The target is a DNA-binding helix-turn-helix protein from Ruminococcus, or possibly one domain of it.

Target sequence: MTDKYKYPNIEAERVRHNMSQDDLSKKLGTGRKTYYNWLDTGNIPVPALMSLAEMFDCSVDYLLGKTRNPAPYPKV

Starting nanobody, numbered sequentially along the chain: QVQLQESGGGLVQPGGSLRLSCAASGDTDSIILLGWYRQSPGKQRELVATINSNDVALHVYSVKGRFTISRENAKNAWYLQMNSLKPEDTGVYYCHAYTEGEKHSWGQGTQVTVSS

Modelled complex:
């Protein structure tokens, strides 16, 4: 039994962008069950992380919970 | 499960201010996202602002610069400071919590009326 998602910030961004897990999964090119397994296990592919960061206009480190600052890194 | 209670609504003139409060009880450690929604008469409930466990806030465009969401983790409470209120801000304001297990919890709502 899993009490916590591995990446709660991903779920927070999904919810506040008014997306279902199914909607987000489709945009990531996967299914809802696979998306849920990423949250449950922590084994999310790097391309999916990069897509999420671009979609939510934030850093990968924030999505992984490694920083409280959502700002994306400078592009230059 | 999380139970939510709002307070702080009322009647105010255009340009005025109100501060809404939400208190949470129950399984508050499971909360992923906190927010405020509003519902104008005859319309669907819409997002106003959110704040997550890292204090990262998001405000919808129509309230940006006028409303500020904040939270006080020690009290399991969050707030919506509403400044420069407009008649179109009139509605029932609901506090909201999204928790582990894809669960949404709502308060019963507090009326905000901005009368010109």
């Amino acid at each position: 039994m899993t009490d916590k998602y591995k990446y709660p910030n991903i779920e927070a961004e999904r919810v506040r962008h008014n997306m279902s897990q199914d909607d987000l999964s489709k945009k990531l090119g996967t299914g809802r069950k696979t998306y849920y397994n990423w949250l449950d296990t922590g084994n999310i592919p790097v391309p999916a992380l990069m897509s999420l960061a671009e979609m939510f206009d934030c850093s990968v480190d924030y999505l992984l919970g490694k920083t409280r600052n959502p700002a994306p890194y400078p592009k230059v | 499960q999380v139970q939510l209670q709002e307070s702080g609504g009322g009647l105010v003139q255009p340009g005025g201010s109100l501060r809404l409060s939400c208190a949470a009880s129950g399984d508050t450690d499971s909360i992923i996202l906190l927010g405020w929604y509003r519902q104008s008469p005859g319309k669907q409930r819409e997002l106003v602002a959110t704040i997550n466990s890292n204090d990262v806030a998001l405000h919808v465009y129509s309230v940006k610069g006028r409303f500020t969401i904040s939270r006080e983790n020690a009290k399991n409470a969050w707030y919506l400071q509403m400044n420069s209120l407009k008649p179109e801000d009139t509605g029932v304001y609901y506090c909201h919590a999204y928790t582990e297990g894809e669960k949404h919890s709502w308060g019963q709502g507090t009326q905000v009326t901005v009368s010109s």

Nothing here is measured: all structures and effects on binding are computational predictions.

What happens with Tyr98→Trp in the nanobody's CDR3?

Result: The candidate is expected to be a weaker binder than the starting design. Tyr98 hydrogen-bonds to the target's Glu11 and Arg14 and rests against its Val15. Tryptophan is bulkier and lacks the hydroxyl, which may matter, but the variant yields no reliable structure to check.

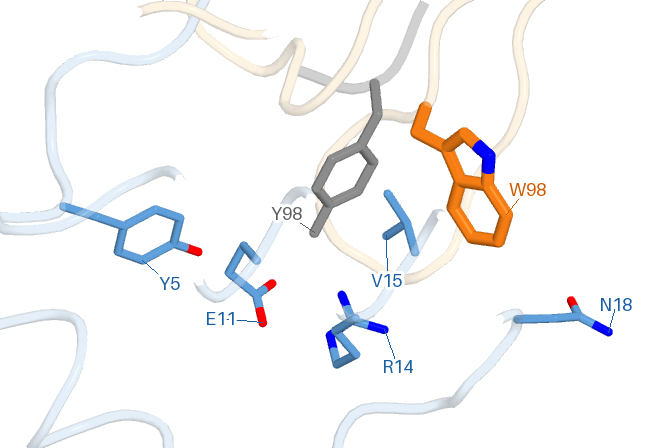
Tyr98→Trp near target Glu11, Arg14 and Val15, with the old side chain gray, the new one orange and target residues blue. The close-ups each come from a single predicted structure, whose polar contacts are dashed; the text follows the consensus of the predictions, so the two can differ.

How do Ile32→Leu in CDR1, Asn52→Asp and Leu58→Phe in CDR2, and Gly101→Asn in CDR3 fare together?

Result: The combination is predicted to be deleterious. In the incumbent, the best design so far, Ile32 lies against target Tyr5, Pro8 and Ala12, Asn52 hydrogen-bonds to target Tyr62, and Leu58 touches target Arg16. The candidate cannot be placed with confidence, and no single replacement can be blamed.

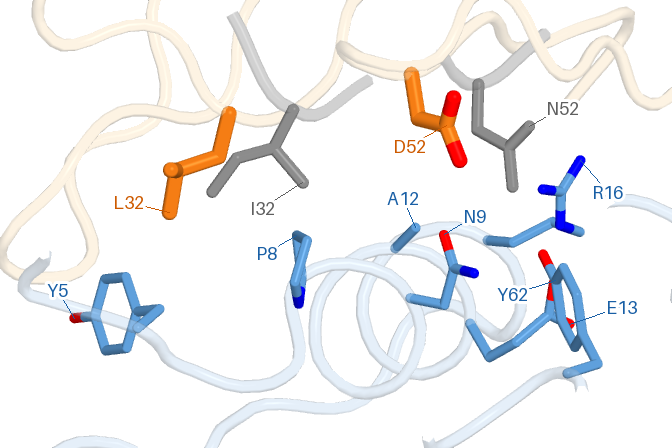
Ile32→Leu and Asn52→Asp with target Tyr5, Pro8, Ala12 and Tyr62.

What about Tyr98→Lys?

Result: Lysine is predicted to destabilize the complex, and no dependable binding mode emerges. It could in principle pair with target Glu11, but it gives up the ring and brings a positive charge toward target Arg14.

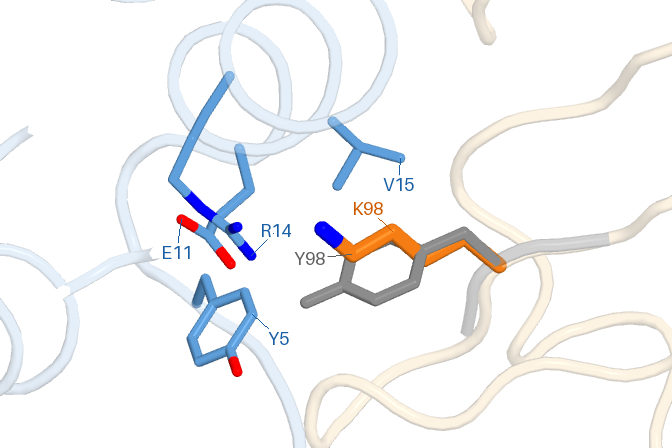
Tyr98→Lys laid onto the incumbent's pose, near target Glu11, Arg14 and Val15.

What does Leu33→Met do in CDR1?

Result: A weaker binder is expected. Leu33 sits against Ala12, Val15 and Arg16 on a target helix. Methionine is also hydrophobic, though longer and more flexible; with its placement uncertain, the contacts offer no explanation.

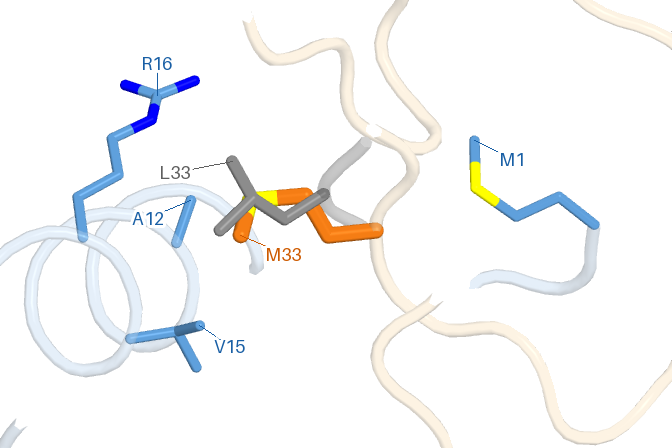
Leu33→Met beside target Ala12, Val15 and Arg16.

How does Asn52→Val in CDR2 compare?

Result: This replacement is predicted to be deleterious. Valine's side chain cannot make the hydrogen bond that Asn52 forms with target Tyr62. That is a plausible cost, though the modelled complex is too uncertain to confirm it.

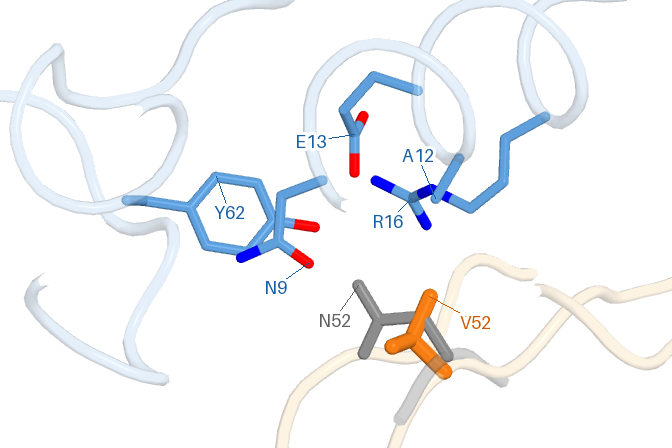
Asn52→Val near target Asn9, Ala12 and Tyr62.

What follows from combining Asn52→Asp, Leu58→Met, Tyr98→Phe and Glu102→Phe?

Result: The set is predicted to destabilize the complex. The nanobody's Glu102, in CDR3, hydrogen-bonds to target Gln21 and forms a salt bridge with target Arg32. Phenylalanine can do neither, and at 98 it removes the hydroxyl. Without a trustworthy structure, these effects cannot be separated from the CDR2 changes.

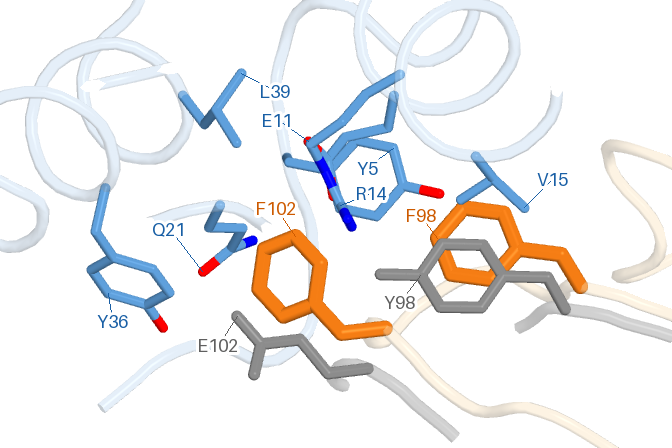
Glu102→Phe and Tyr98→Phe with target Glu11, Arg14, Val15 and Gln21.

And Leu33→Phe with Tyr98→His, Glu100→Asp and Gly101→Asp?

Result: This candidate is expected to be a weaker binder. The incumbent's Glu100 lies along target Lys4 and Tyr5 and hydrogen-bonds to the Tyr5 backbone. Aspartate has less reach, and the rings introduced at 33 and 98 alter the surface facing target Val15. No credible pose is found, so the cause stays open.

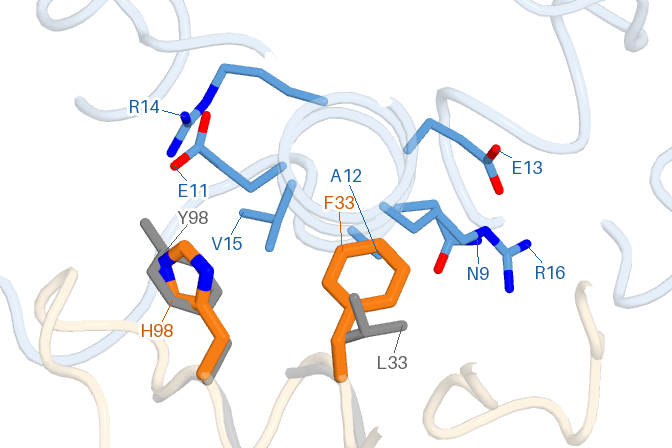
Leu33→Phe and Tyr98→His laid onto the incumbent's pose, by target Glu11, Ala12, Arg14, Val15 and Arg16.

What is the effect of Tyr98→Ile?

Result: Isoleucine is predicted to be deleterious and leaves the binding mode unresolved. It offers a hydrophobic surface for target Val15 but no ring or hydrogen-bonding group. Together with the tryptophan and lysine results, this suggests that tyrosine's shape and hydroxyl suit the site.

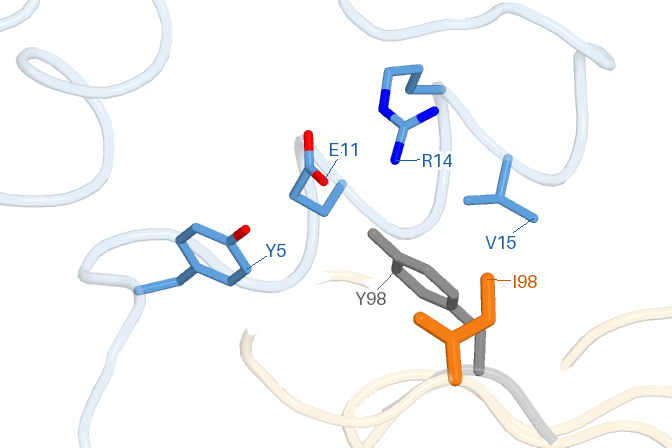
Tyr98→Ile near target Glu11, Arg14 and Val15.

What does Thr50→Asp in CDR2 bring?

Result: It is predicted to stabilize the complex, and the candidate becomes the incumbent. Thr50 touches and hydrogen-bonds to target Arg16; aspartate keeps the contact and forms a salt bridge, the likely source of the gain.

The nanobody also shifts. Its Thr28 and Asp29 make backbone-to-backbone hydrogen bonds with target Met1 and Thr2, respectively, and its Ile31 settles against Met1. In exchange, Leu33 leaves target Ala12, Tyr98 loses its bond to target Glu11, and Glu100 loses its bond to the target's Tyr5 backbone.

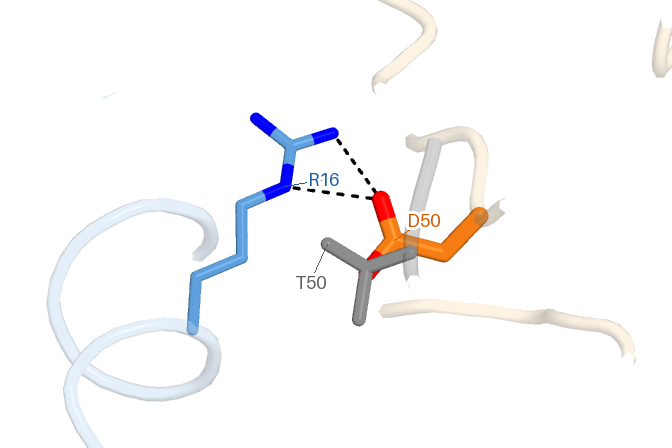
Thr50→Asp beside target Arg16.

How do Thr28→Ile, Asp29→Asn, Leu33→Met and Tyr98→Phe perform on this background?

Result: The combination is predicted to be neutral, so the incumbent stays. Positions 28 and 29 lose their backbone bonds to the target's N-terminus. Phe98 still touches target Val15 but cannot bond to Arg14. Meanwhile, Met33 trades target Val15 for Ala12, and Glu100 gains a hydrogen bond to target Tyr5. Gains and losses may cancel, and methionine at 33 and phenylalanine at 98 appear tolerable in this setting.

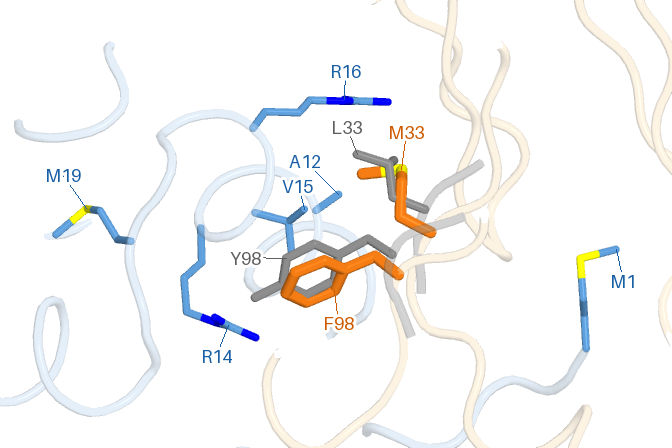
Leu33→Met and Tyr98→Phe with target Ala12, Arg14, Val15 and Arg16.

What about Gly101→Asp alone?

Result: The candidate is expected to be a stronger binder and takes over as the incumbent. Neither residue makes a persistent target contact, and elsewhere Leu58 loses its packing against target Arg16, so the contacts do not explain the gain. Aspartate might restrict the flexible CDR3 loop or act through longer-range charge attraction.

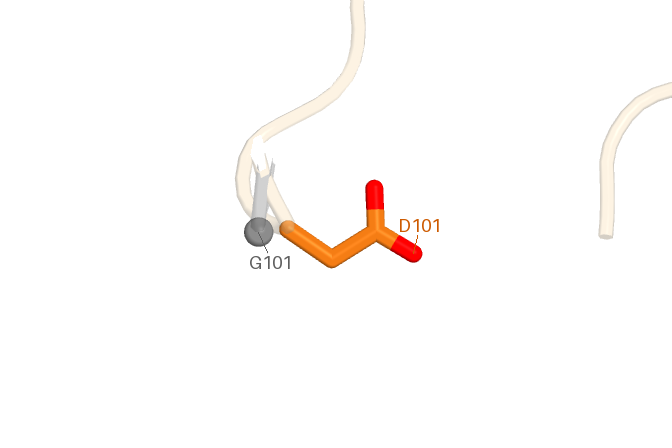
Gly101→Asp, with no target residue close enough to be drawn.

What comes of Thr28→Ile, Asp29→Ser, Asn52→Thr and Ala57→Pro?

Result: Together they are predicted to be deleterious. In the incumbent, Asn52 now hydrogen-bonds to target Asn9 and the Pro8 backbone while touching Ala12; threonine keeps only the Ala12 contact. The backbone bonds from 28 and 29 to target Met1 and Thr2 also vanish, and Pro57, like alanine, only grazes target Arg16. New contacts from Ile32 to target Glu11 and Asn54 to target Asn9 apparently fail to compensate.

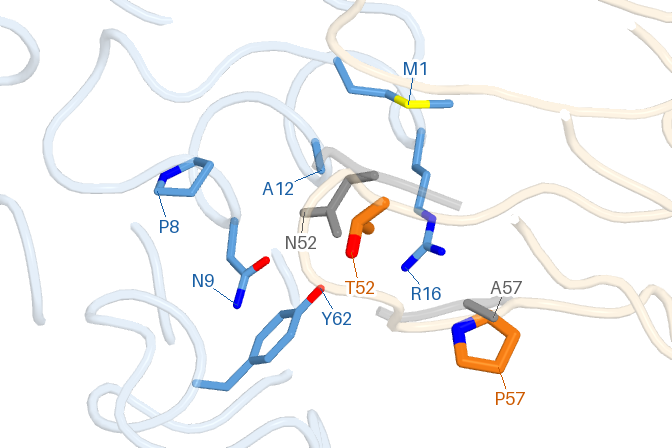
Asn52→Thr and Ala57→Pro with target Pro8, Asn9, Ala12 and Arg16.

How does the nanobody respond to Ile31→Leu, Asp50→Glu, Ile51→Val and Tyr98→Phe?

Result: It is expected to be a much weaker binder, with no reliable structure. The replacements look conservative, but they alter Ile31 against target Met1, Asp50 at target Arg16 and Tyr98 at target Arg14. Glutamate's extra length might misplace the charge, although this candidate does not isolate that effect.

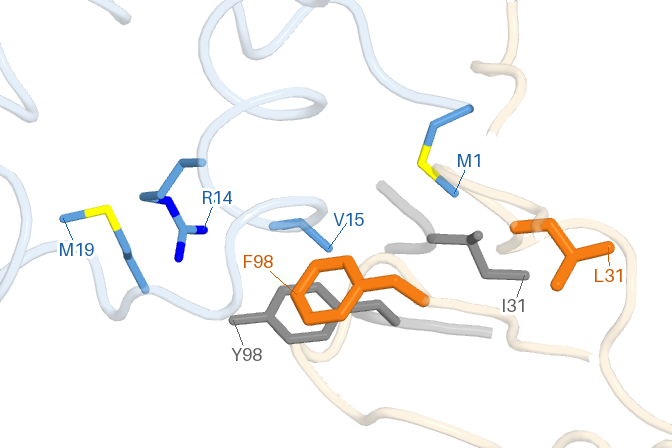
Tyr98→Phe and Ile31→Leu with target Met1, Arg14 and Val15.

What does Asp29→Ser do by itself?

Result: Serine is predicted to destabilize the complex. The backbone bond to target Thr2 survives and Leu58 regains its contact with target Arg16, so the contacts do not account for the decline. The lost negative charge may play a part.

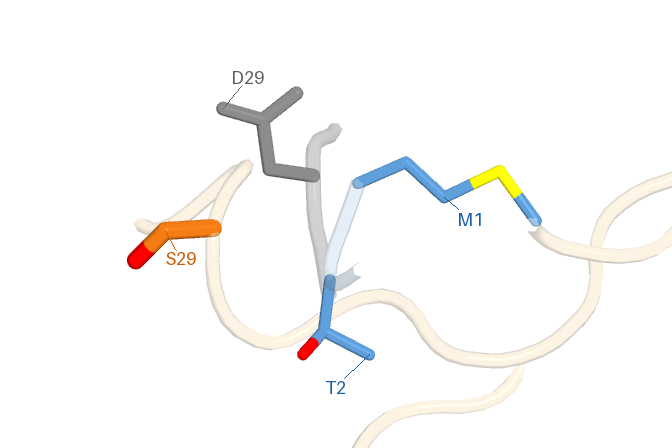
Asp29→Ser beside target Met1 and Thr2.

What if Asp50→Thr joins Thr99→Ser, Glu100→Ser and Glu102→Arg?

Result: The set is predicted to be strongly deleterious, and the nanobody has no well-defined placement. In the incumbent, Asp50, Glu100 and Glu102 form salt bridges with target Arg16, Lys4 and Arg14, respectively, while Thr99 has no lasting contact. Removing those acids and putting arginine near Arg14 probably spoils the charge match.

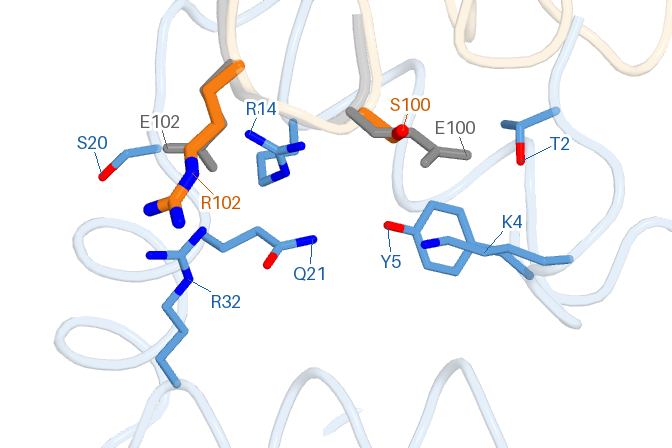
Glu102→Arg and Glu100→Ser laid onto the incumbent's pose, near target Lys4, Arg14, Gln21 and Arg32.

How does Glu100→Ser fare alone?

Result: A much weaker binder is expected. Glu100 hydrogen-bonds to target Thr2 and pairs with Lys4, whereas the short, uncharged serine only rests on Tyr5. Backbone bonds from Asp29 and Ile31 to target Thr2 also disappear, as does Asn52's bond to the target's Pro8 backbone. Despite some new contacts, including Asn73 with target Met1, the replacement seems to unsettle this design well beyond its own position.

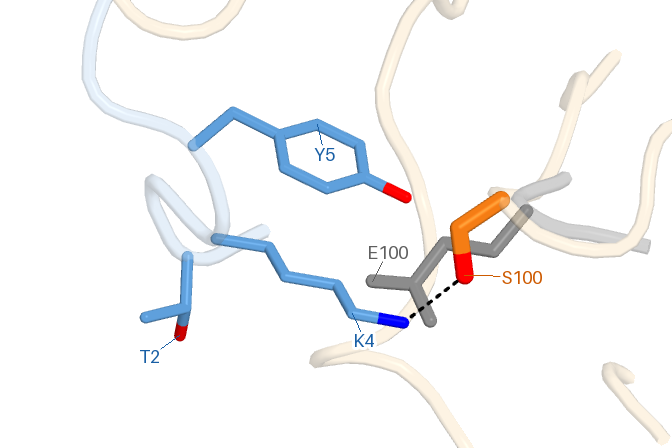
Glu100→Ser with target Thr2, Lys4 and Tyr5.

And Glu100→Ser combined with Ile32→Val, Asn54→Leu and Leu58→Asn?

Result: This combination is predicted to be beneficial, and all its replacements enter the new incumbent. Ser100 again gives up the Lys4 salt bridge and touches target Tyr5, while position 32 moves from target Tyr5 to Glu11. Leu54 keeps the backbone bond to target Arg68 and the contact with Pro8, a nonpolar ring that may suit leucine. Position 58 still only brushes target Arg16.

The backbone pairing between CDR1 and the target's N-terminus gives way to new hydrogen bonds from Asp29 to target Thr2 and from Ser53 to target Asp3. No one replacement can take the credit, but the predicted cost of Ser100 evidently depends on what accompanies it.

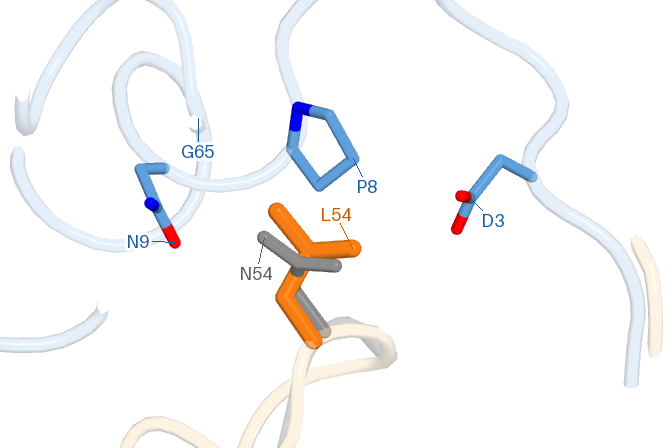
Asn54→Leu near target Asp3, Pro8, Asn9 and Gly65.

What is the outcome of Asp50→Trp?

Result: Tryptophan is predicted to destabilize the complex severely, and no convincing pose is found. It replaces the salt-bridge partner of target Arg16 with a large neutral ring system, so lost charge and crowding are both plausible causes.

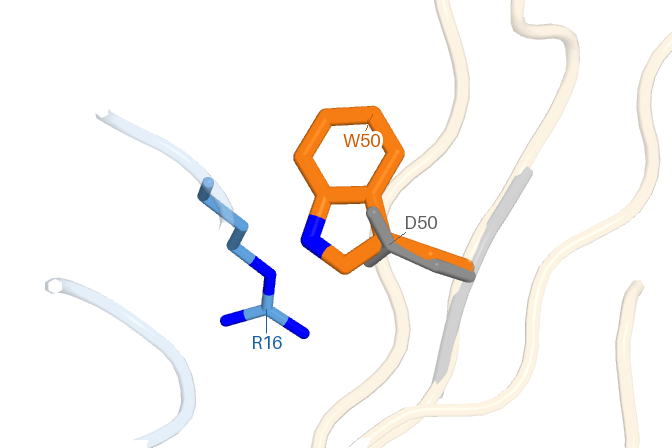
Asp50→Trp laid onto the incumbent's pose, beside target Arg16.

The best design overall carries Ile32→Val, Thr50→Asp, Asn54→Leu, Leu58→Asn, Glu100→Ser and Gly101→Asp. It is expected to be a much stronger binder than the starting nanobody, with moderate confidence in the modelled interface.

Final sequence: QVQLQESGGGLVQPGGSLRLSCAASGDTDSIVLLGWYRQSPGKQRELVADINSLDVANHVYSVKGRFTISRENAKNAWYLQMNSLKPEDTGVYYCHAYTSDEKHSWGQGTQVTVSS

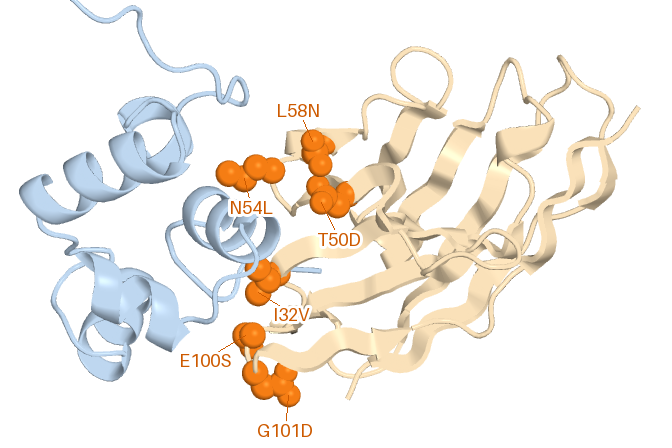
The final complex, with the target pale blue, the nanobody pale orange and side chains that differ from the start as orange spheres.

For this target, the predictions favor acidic side chains facing its arginines: the nanobody's Asp50 at Arg16, and its Glu102 at Arg14 and Arg32. Position 50 has the clearest support, with aspartate preferred over threonine and tryptophan; position 102 was only changed in combinations. Along the target helix, they favor Leu33 against Val15 and Arg16, Tyr98 touching Val15 and bonding to Arg14, and the amide of Asn52 reaching Asn9 and the Pro8 backbone.

Around that core, the nanobody's Leu54 and Val56 provide nonpolar contact with target Pro8 and Tyr62. Its Ile31 and Leu34 rest on target Met1, whose backbone bonds to framework residues Asn73 and Asn76. Aspartate is preferred over serine at 29, beside target Thr2, and over glycine at 101, though the contacts explain neither preference.

The predictions argue against a bulky neutral residue at 50, valine at 52, and tryptophan, lysine or isoleucine at 98. They also disfavor removing the acid at 100 by itself: serine there is favored only together with the changes at 32, 54 and 58.